# A minibinder against a Caldivirga DUF104 protein

The binder covers a surface of the DUF104 domain-containing protein from Caldivirga formed by the C-terminal helix, the adjoining strands and a long loop. The helix presents leucines and tryptophans among acidic side chains, while the strands and loop contribute aromatic rings, prolines and arginines.

Target sequence: MLVVSVSYDKLRRVASSHPAYRLIEEGDRVEVLFYPPTEDSASSTSDFERDYSETVVRIIGVRRGDVVEFTEAFVERGNERRRLSLDELELWVNEIEWLA

Starting minibinder, 85 residues: MSEEEKKKKAIELFEKAKELKKKEGSVKEILSLIKEAAKYVSDEPDKKHAQKFVEMMEGMDPKSEIVDWMIYVTIRINLNYLYNN

Computed backbone of the complex, before any changes:
């Protein structure tokens, strides 16, 4: 199946330096959680139509040596989830590599 | 064009993209503004990232939550950098 991968070291650097990212590891299973930024309290937010509270992007993969191979990803809100397309997953990996 | 003039122009264009995003305007127009703003970004890694970002996003479903979210995040990150540097 199609696989998107990233350097494990880069992934750890992003998770340790960007608080919006959390890395969860259990054995070789790897999950990357990305939380949307919270709305700034300094301005009126009553006009904001998109509510990102309780939203997380969960990216799931397997560590194989120096790389993590991502096999699927979801946008999750409450009990609902939508599977990301390959293009959306590749976009996310590109951002992770830029941030590292 | 001086570095200060480039910075001012980049800020102007990202701010326009931000306002259009708030009005839920055309994703195509928002990406066009980000693409133009990238021309005036002086830091080469950041310039290349913005250009690649637009290229990847232009091929994606504009109604995707990921497209919507990443446009917002990218605009905020670039403005924060430009205002603080």
């Amino acid at each position: 199946m199609l696989v998107v991968s990233v350097s494990y070291d880069k992934l750890r650097r992003v998770a340790s330096s960007h608080p919006a990212y959390r890395l969860i590891e259990e054995g070789d299973r790897v999950e990357v959680l990305f939380y949307p930024p919270t709305e700034d309290s300094a301005s009126s937010t009553s006009d904001f139509e998109r509510d990102y509270s309780e939203t997380v992007v969960r990216i799931i993969g397997v560590r194989r040596g120096d790389v993590v191979e991502f096999t699927e990803a979801f946008v999750e809100r409450g009990n609902e989830r939508r599977r990301l397309s390959l293009d959306e997953l590749e976009l996310w990996v590109n951002e992770i590599e830029w941030l590292a | 064009m001086s570095e200060e003039e480039k910075k001012k122009k980049a800020i102007e264009l990202f701010e326009k993209a931000k306002e259009l995003k708030k009005k839920e305007g055309s994703v195509k127009e928002i990406l066009s503004l980000i693409k133009e703003a990238a021309k005036y970004v002086s830091d080469e890694p950041d310039k290349k990232h913005a250009q690649k970002f637009v290229e990847m996003m232009e091929g994606m479903d504009p109604k995707s939550e990921i497209v919507d979210w990443m446009i917002y995040v990218t605009i905020r990150i670039n403005l924060n950098y430009l205002y603080n540097n």

All structures and binding effects here are computed rather than measured, and may be mistaken. Each mutant is made from the best design so far, called the incumbent, and is compared with it.

## Binder helix 3 and the approach to helix 4

The first mutant carries M56N, and the predicted verdict is that it destabilizes binding. In the starting design, M56 on binder helix 3 lies against E90, L91 and N94 of the target helix. Asparagine is shorter and more polar, so it probably covers the leucine less well. The mutant has no reliably modelled pose in which to check this.

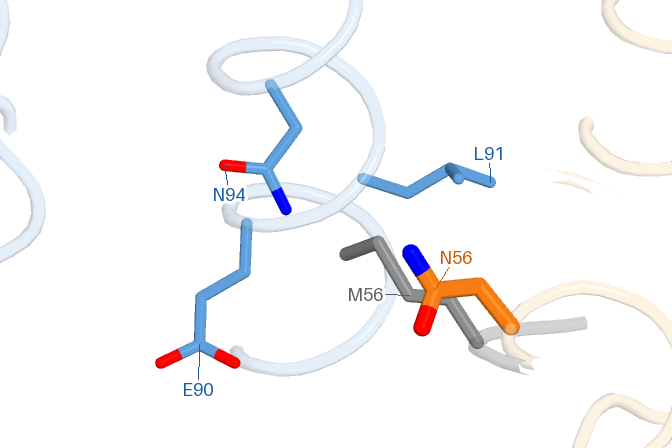
M56N beside target E90, L91 and N94, with the old side chain in gray, the new one in orange and target residues in blue. Each close-up shows one of several predicted models, with close polar atoms joined by dashes; some don't hold up in repeat predictions, and the text doesn't count them.

I66L is predicted to weaken binding greatly. I66, near the beginning of binder helix 4, rests on target L84 and E88, and the placement of its replacement is uncertain. Because leucine has the same size and similar hydrophobicity, the result suggests that this site is sensitive to shape, particularly to where the side chain branches.

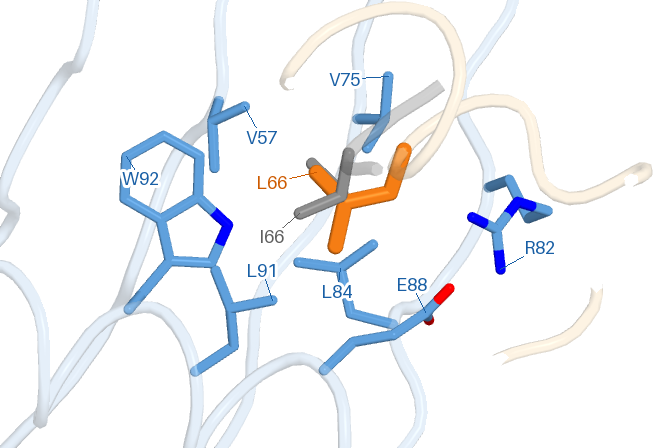
I66L among target V57, V75, L84, E88 and W92.

What M60R+S64L does to modelled binding, relative to the incumbent, is reduce it. Both positions are in the binder loop before helix 4, where M60 covers target D87, E88 and L91 and S64 forms a hydrogen bond with target E88. Arginine brings charge to a partly nonpolar contact, and leucine has no hydroxyl to offer. Either could be responsible, and no dependable structure separates them.

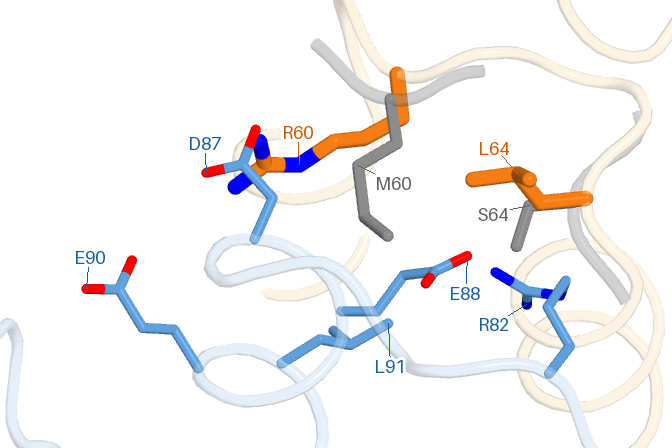
M60R+S64L laid onto the earlier design's pose, near target D87, E88 and L91.

After M56F, the predicted affinity for the target is lower. Phenylalanine keeps the position facing target E90, L91 and N94 hydrophobic, yet the complex cannot be modelled with confidence. Taken with M56N, this suggests that the site suits the combination of length, flexibility and nonpolar character found in methionine.

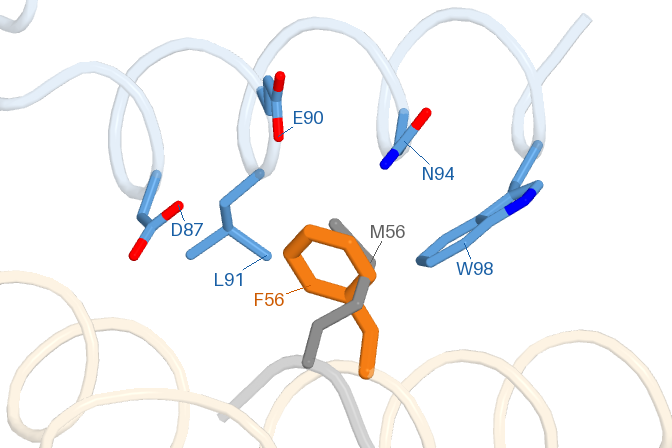
M56F with target D87, E90, L91 and N94.

With M60Y, computed affinity worsens. The change puts a rigid, hydroxyl-bearing ring where methionine lies across target D87, E88 and L91. Its new contacts are unresolved, but a ring may adapt less readily than a flexible chain to the side of the target helix.

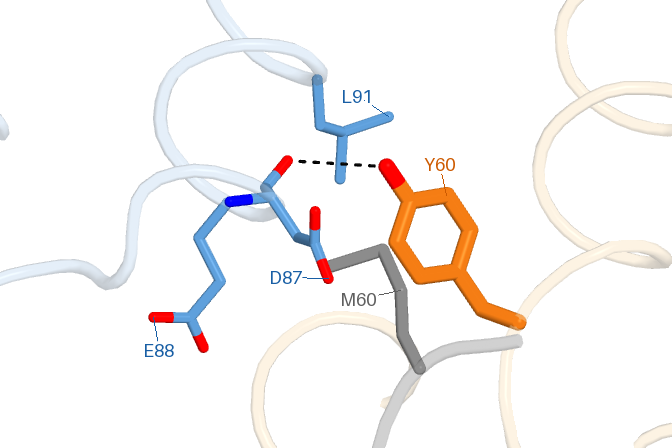
M60Y facing target D87, E88 and L91.

For P45F+M57F, the computed verdict is destabilizing. Both changes fall on binder helix 3, where P45 only grazes target W98 and M57 sits against target L91. No trustworthy pose emerges. Crowding at the leucine is a plausible cause, although the cost cannot be assigned to either phenylalanine alone.

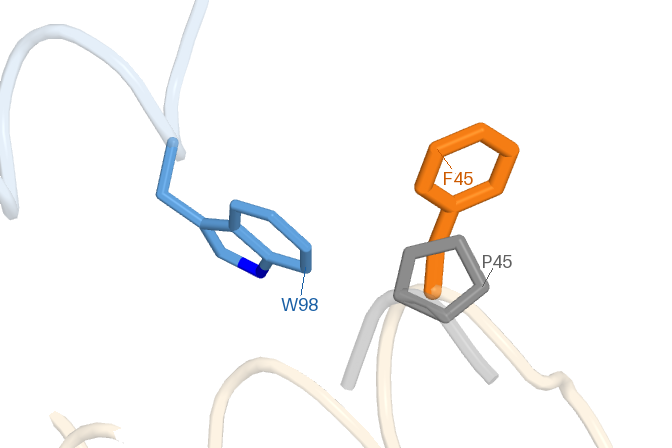
P45F next to target W98.

S64E+R76P sharply weakens predicted binding. Binder S64 is the hydrogen-bond partner of target E88, whereas R76 on binder helix 4 has only marginal contact with target T38 and D40. Glutamate would replace that hydrogen bond with a meeting of like charges, and proline removes a backbone hydrogen-bond donor. The mutant's binding geometry is uncertain, and this pair alone does not show which change matters.

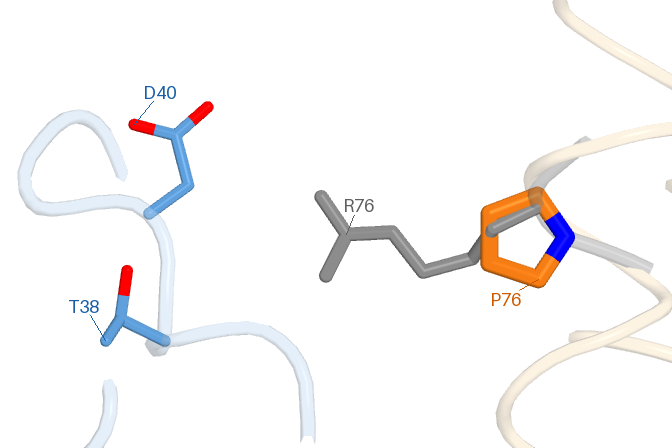
R76P laid onto the earlier design's pose, with target T38 and D40.

The expected effect of P45L+M60G, relative to the incumbent, is a large reduction in binding. Binder P45 scarcely reaches target W98, while glycine at position 60 deletes a side chain that covers target D87, E88 and L91. Lost packing and a looser loop are reasonable explanations, but there is no credible pose to confirm them, and P45L may contribute.

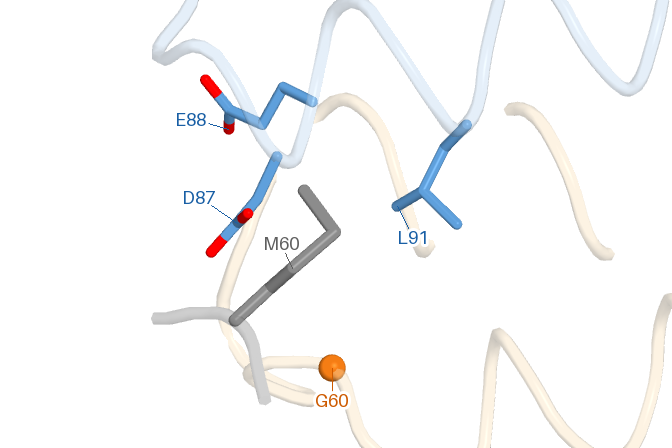
M60G opposite target D87, E88 and L91.

## The charged and polar edges

After E65R+Y72W, the modelled affinity is lower. On binder helix 4, E65 lies against target R82 and forms a salt bridge with it, and Y72 just brushes target P37. Arginine at position 65 would turn an attractive charge pair into a repulsive one. The mutant cannot be placed reliably, so the part played by the larger ring at position 72 remains open.

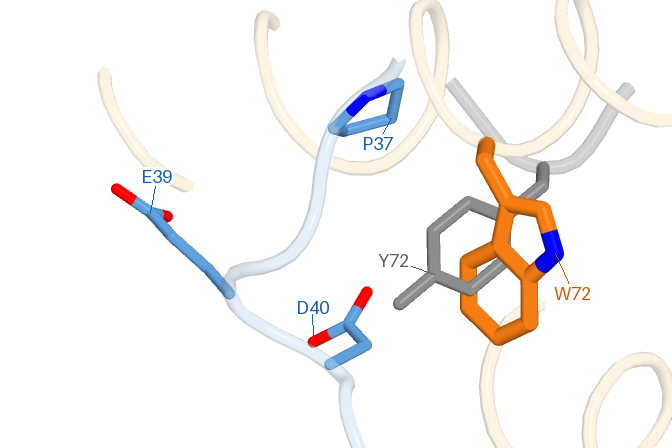
Y72W near target P37, E39 and D40.

With E65W alone, predicted affinity worsens substantially. Tryptophan cannot maintain the salt bridge to target R82. An indole ring can in principle stack on arginine, but no convincing pose supports that here. Both mutants that replace binder E65 rank lower, consistent with a preference for negative charge at this edge.

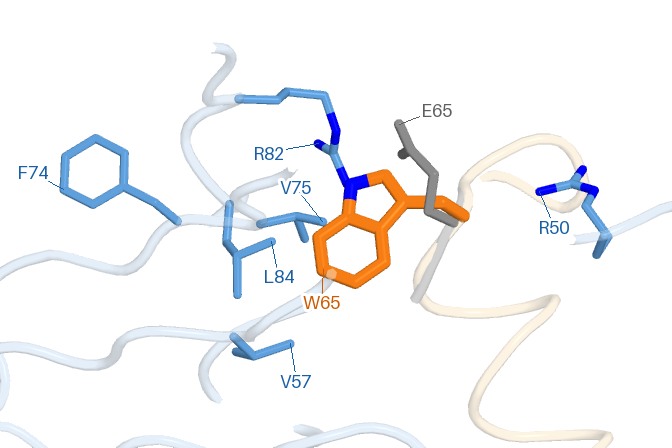
E65W laid onto the earlier design's pose, among target R50, V57, V75, R82 and L84.

The change D46L+K52R is judged destabilizing in the prediction. These residues of binder helix 3 are peripheral, with D46 making glancing contact with target W98 and K52 with target N94. Such slight contacts do not explain the loss, and the mutant's own contacts are undetermined.

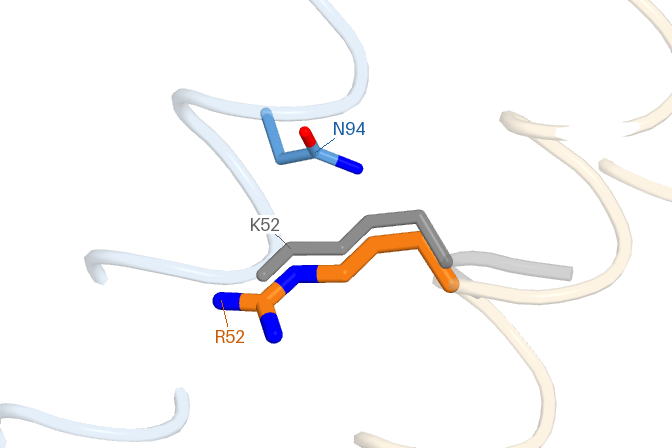
K52R beside target N94.

H49V+M56W is expected to weaken binding. H49 on binder helix 3 forms a hydrogen bond with target E95 and lies against both that residue and target W98. Valine cannot make this bond, and tryptophan at position 56 adds considerable bulk opposite target E90, L91 and N94. Both are possible costs, though the pose is too uncertain to confirm either. The starting design remains the incumbent.

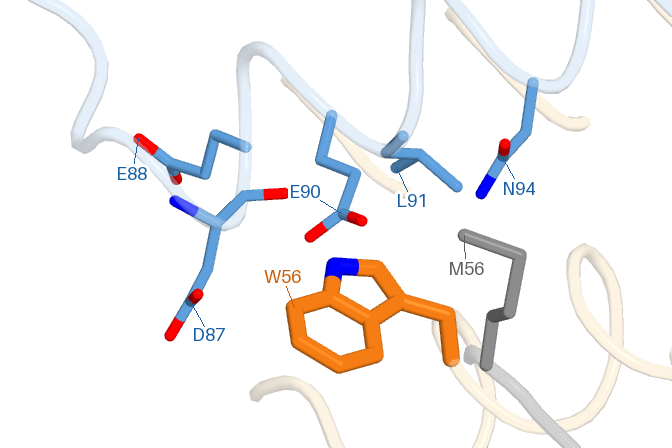
M56W with target D87, E90, L91 and N94.

## The middle of helix 4 and the patch around target E95

What W69L does to predicted binding is improve it greatly. W69 on binder helix 4 sits among target F34, P36, Y52, V57 and W92. Leucine keeps these contacts except the one with V57, and its neighbors gain new ones: binder Y72 forms a hydrogen bond to the backbone of target P37, binder V73 meets target F34, and binder R76 rests on target P37.

A likely interpretation is that tryptophan is too bulky for this hydrophobic site, and that a smaller side chain lets the rest of the helix settle onto the target. The mutant becomes the incumbent, and W69L is carried forward.

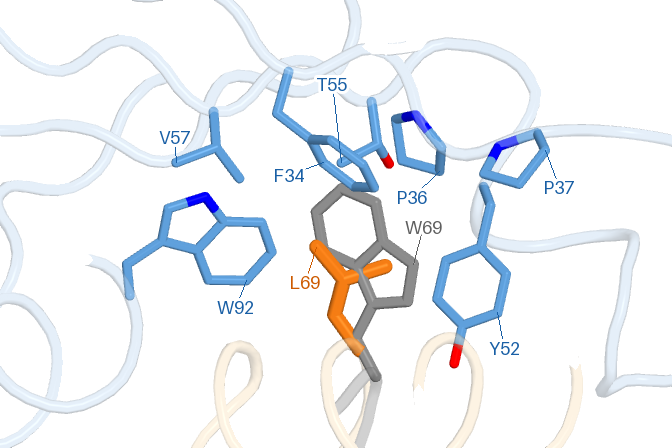
W69L surrounded by target F34, P36, Y52, V57 and W92.

After H49S, the computed affinity is lower. Serine touches target E97 and W98 but lacks the histidine's hydrogen bond to target E95. Further away, binder I66 loses contact with target W92, binder L69 with target F34, and binder D68 loses its hydrogen bond to target Y52. Binder K18 and K22 gain salt bridges to target D47, although binder E19 also brings a like charge near it. Histidine appears to help hold the binder in register, and it is retained.

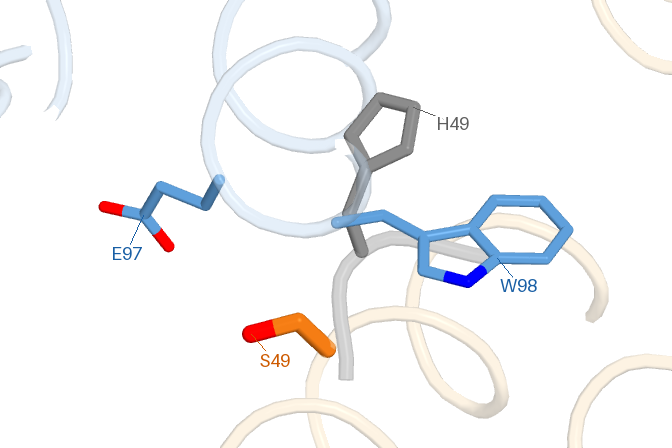
H49S near target E97 and W98, with the old binder laid onto the new pose.

With D46Q+Y72R, the expected affinity falls steeply. Binder position 46 remains at the fringe of target W98. In the incumbent, Y72 lies against target P37, F48 and Y52 and bonds to the P37 backbone. Arginine keeps the contact with Y52 and gains a salt bridge to target E39, but gives up P37 and F48. Binder K18, K21 and K22 also lose their hold on target F48. The contacts point to the loss of tyrosine as the main cost, although neither change is tested alone.

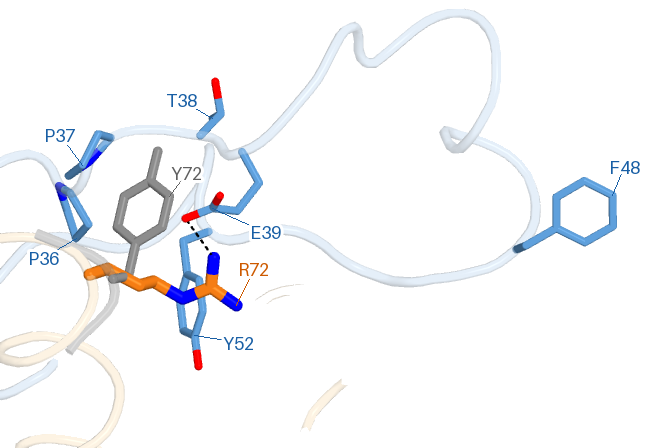
Y72R with target P37, E39, F48 and Y52.

For I77R, the predicted verdict is strongly stabilizing. Isoleucine at this position of binder helix 4 contacts target W98, whereas arginine forms a salt bridge with target E95. A long, positive side chain probably suits the acidic target helix better. The gain comes even though binder L69 loses contact with target F34 and binder E65 approaches the like charge of target E88. The new incumbent carries W69L+I77R.

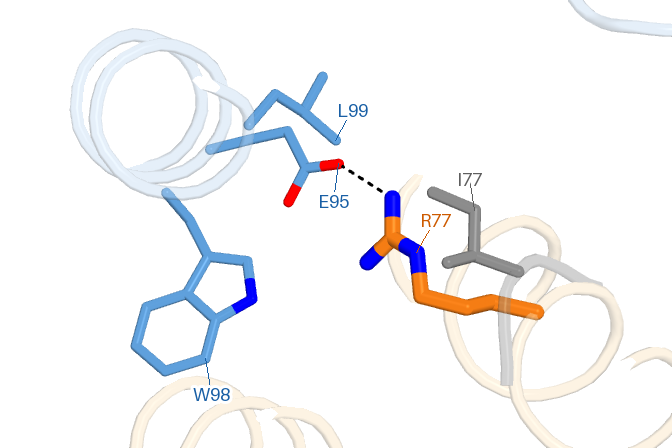
I77R facing target E95, W98 and L99.

## Around target F48 and N94

K21F weakens binding in the prediction. K21 on binder helix 1 lies against target F48 and forms a hydrogen bond with target Y52, but sits near the positive charge of target R50. Phenylalanine removes that repulsion, contacts both F48 and R50, and makes a backbone hydrogen bond with R50. However, the bond to Y52 disappears, and binder Y72 loses its bond to the target P37 backbone and its contact with target E49. Binder E19 also nears the like charge of target D47. These costs may outweigh the gains, which include a contact between binder M56 and target E90, and the incumbent is unchanged.

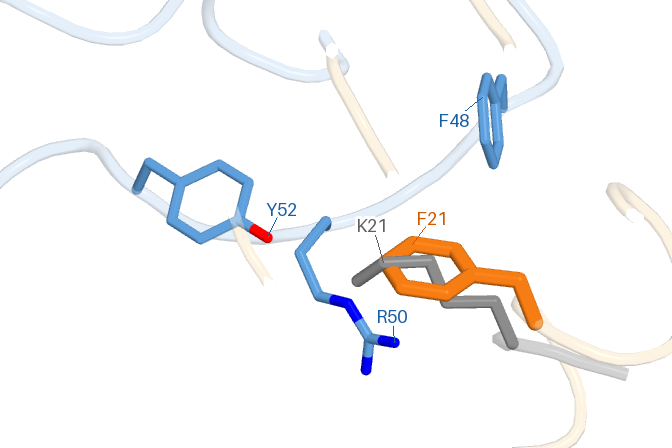
K21F beside target F48, R50 and Y52.

The modelled effect of K21F+F53Q, relative to the incumbent, is to improve binding. Binder F21 makes the same contacts as in the single mutant. On binder helix 3, F53 lies against target L91, N94 and E95, and glutamine exchanges this packing for hydrogen bonds to N94 and E95. Binder H49 and K52 gain contacts with target N94, and binder K22 reaches target E49 as binder Y72 leaves it.

Since K21F alone ranks lower, the improvement can be attributed to F53Q, at least in the presence of F21. An amide seems a better match than a phenyl ring for this polar stretch of the target helix. Both changes pass into the incumbent.

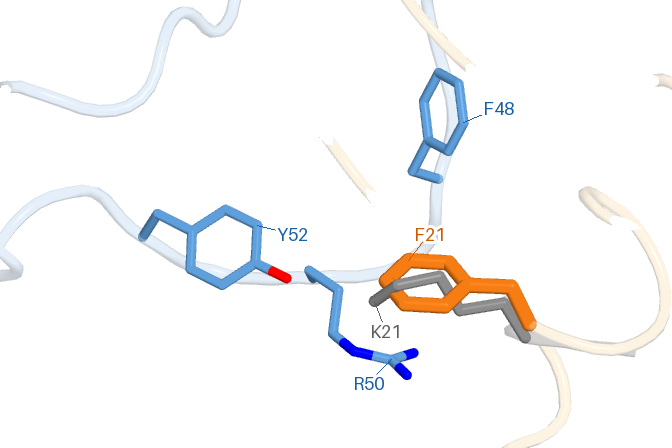
K21F in the double mutant, with target F48, R50 and Y52.

After R76P, the predicted affinity is about the same. Binder R76 rests on target P37 and F48, and proline keeps F48 while exchanging P37 for T45. Binder E65 and Y72 gain contacts with target V75 and R50, respectively. Against this, binder K22 leaves target E49 and binder Q53 loses its hydrogen bond to target N94. The exchanges appear to balance, and the incumbent keeps arginine. This tolerance casts suspicion on S64E in the earlier S64E+R76P mutant, although the two backgrounds differ.

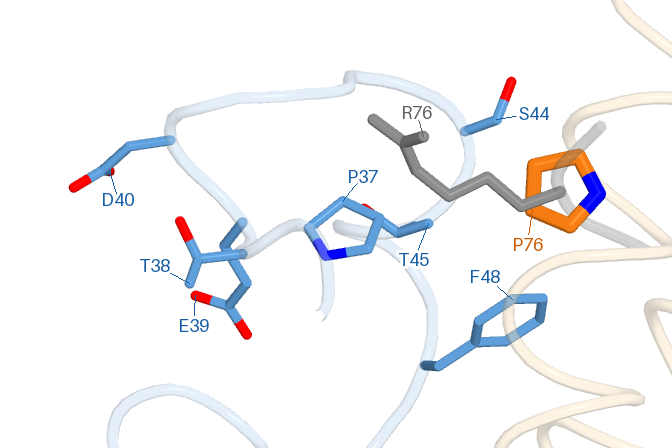
R76P near target P37, T45 and F48.

## The assembled interface

The best design of the series carries K21F+F53Q+W69L+I77R. It is predicted to bind far better than the starting design, and its interface is modelled with confidence.

Final sequence: MSEEEKKKKAIELFEKAKELFKKEGSVKEILSLIKEAAKYVSDEPDKKHAQKQVEMMEGMDPKSEIVDLMIYVTIRRNLNYLYNN

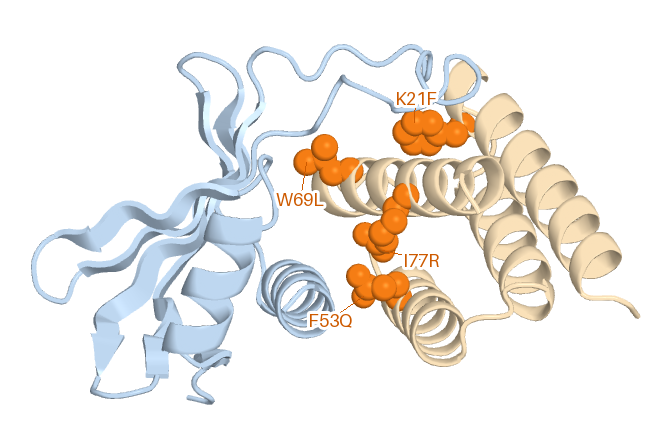
The whole final complex, with the target in pale blue, the binder in pale orange and the side chains that differ from the start as orange spheres.

## What the target wants from a binder

The predictions favor a hydrophobic center whose side chains fit by shape. Binder helix 4 supplies I66 against target L84 and W92, L69 against target P36, Y52 and W92, M70 against target L91 and W92, and V73 against target F34. Leucine is strongly preferred to tryptophan at position 69, and isoleucine to leucine at position 66. Binder M56, M57 and M60 gather around target L91, and single changes at positions 56 and 60 support keeping flexible methionines there.

Around this center, the predictions favor polar partners. Target E95 accepts hydrogen bonds from binder H49 and Q53 and a salt bridge from binder R77, while target E88 pairs with binder S64. The target's arginines call for acids, with binder E65 facing target R77 and R82, and binder D68 facing target R50. Along the target loop, binder Y72 provides both an aromatic surface and a hydrogen bond to the P37 backbone, and joins binder helix 1 in covering target F48. Phenylalanine at binder position 21 shows no predicted advantage on its own, and position 76 tolerates proline in the final background.

The predictions disfavor bulky rings at binder positions 56, 60, 65 and 69, a short polar residue at position 56, and replacements at position 49 that lose the hydrogen bond to target E95. With less certainty, because the evidence comes from paired changes, they also argue against giving up the serine at position 64 or the tyrosine at position 72.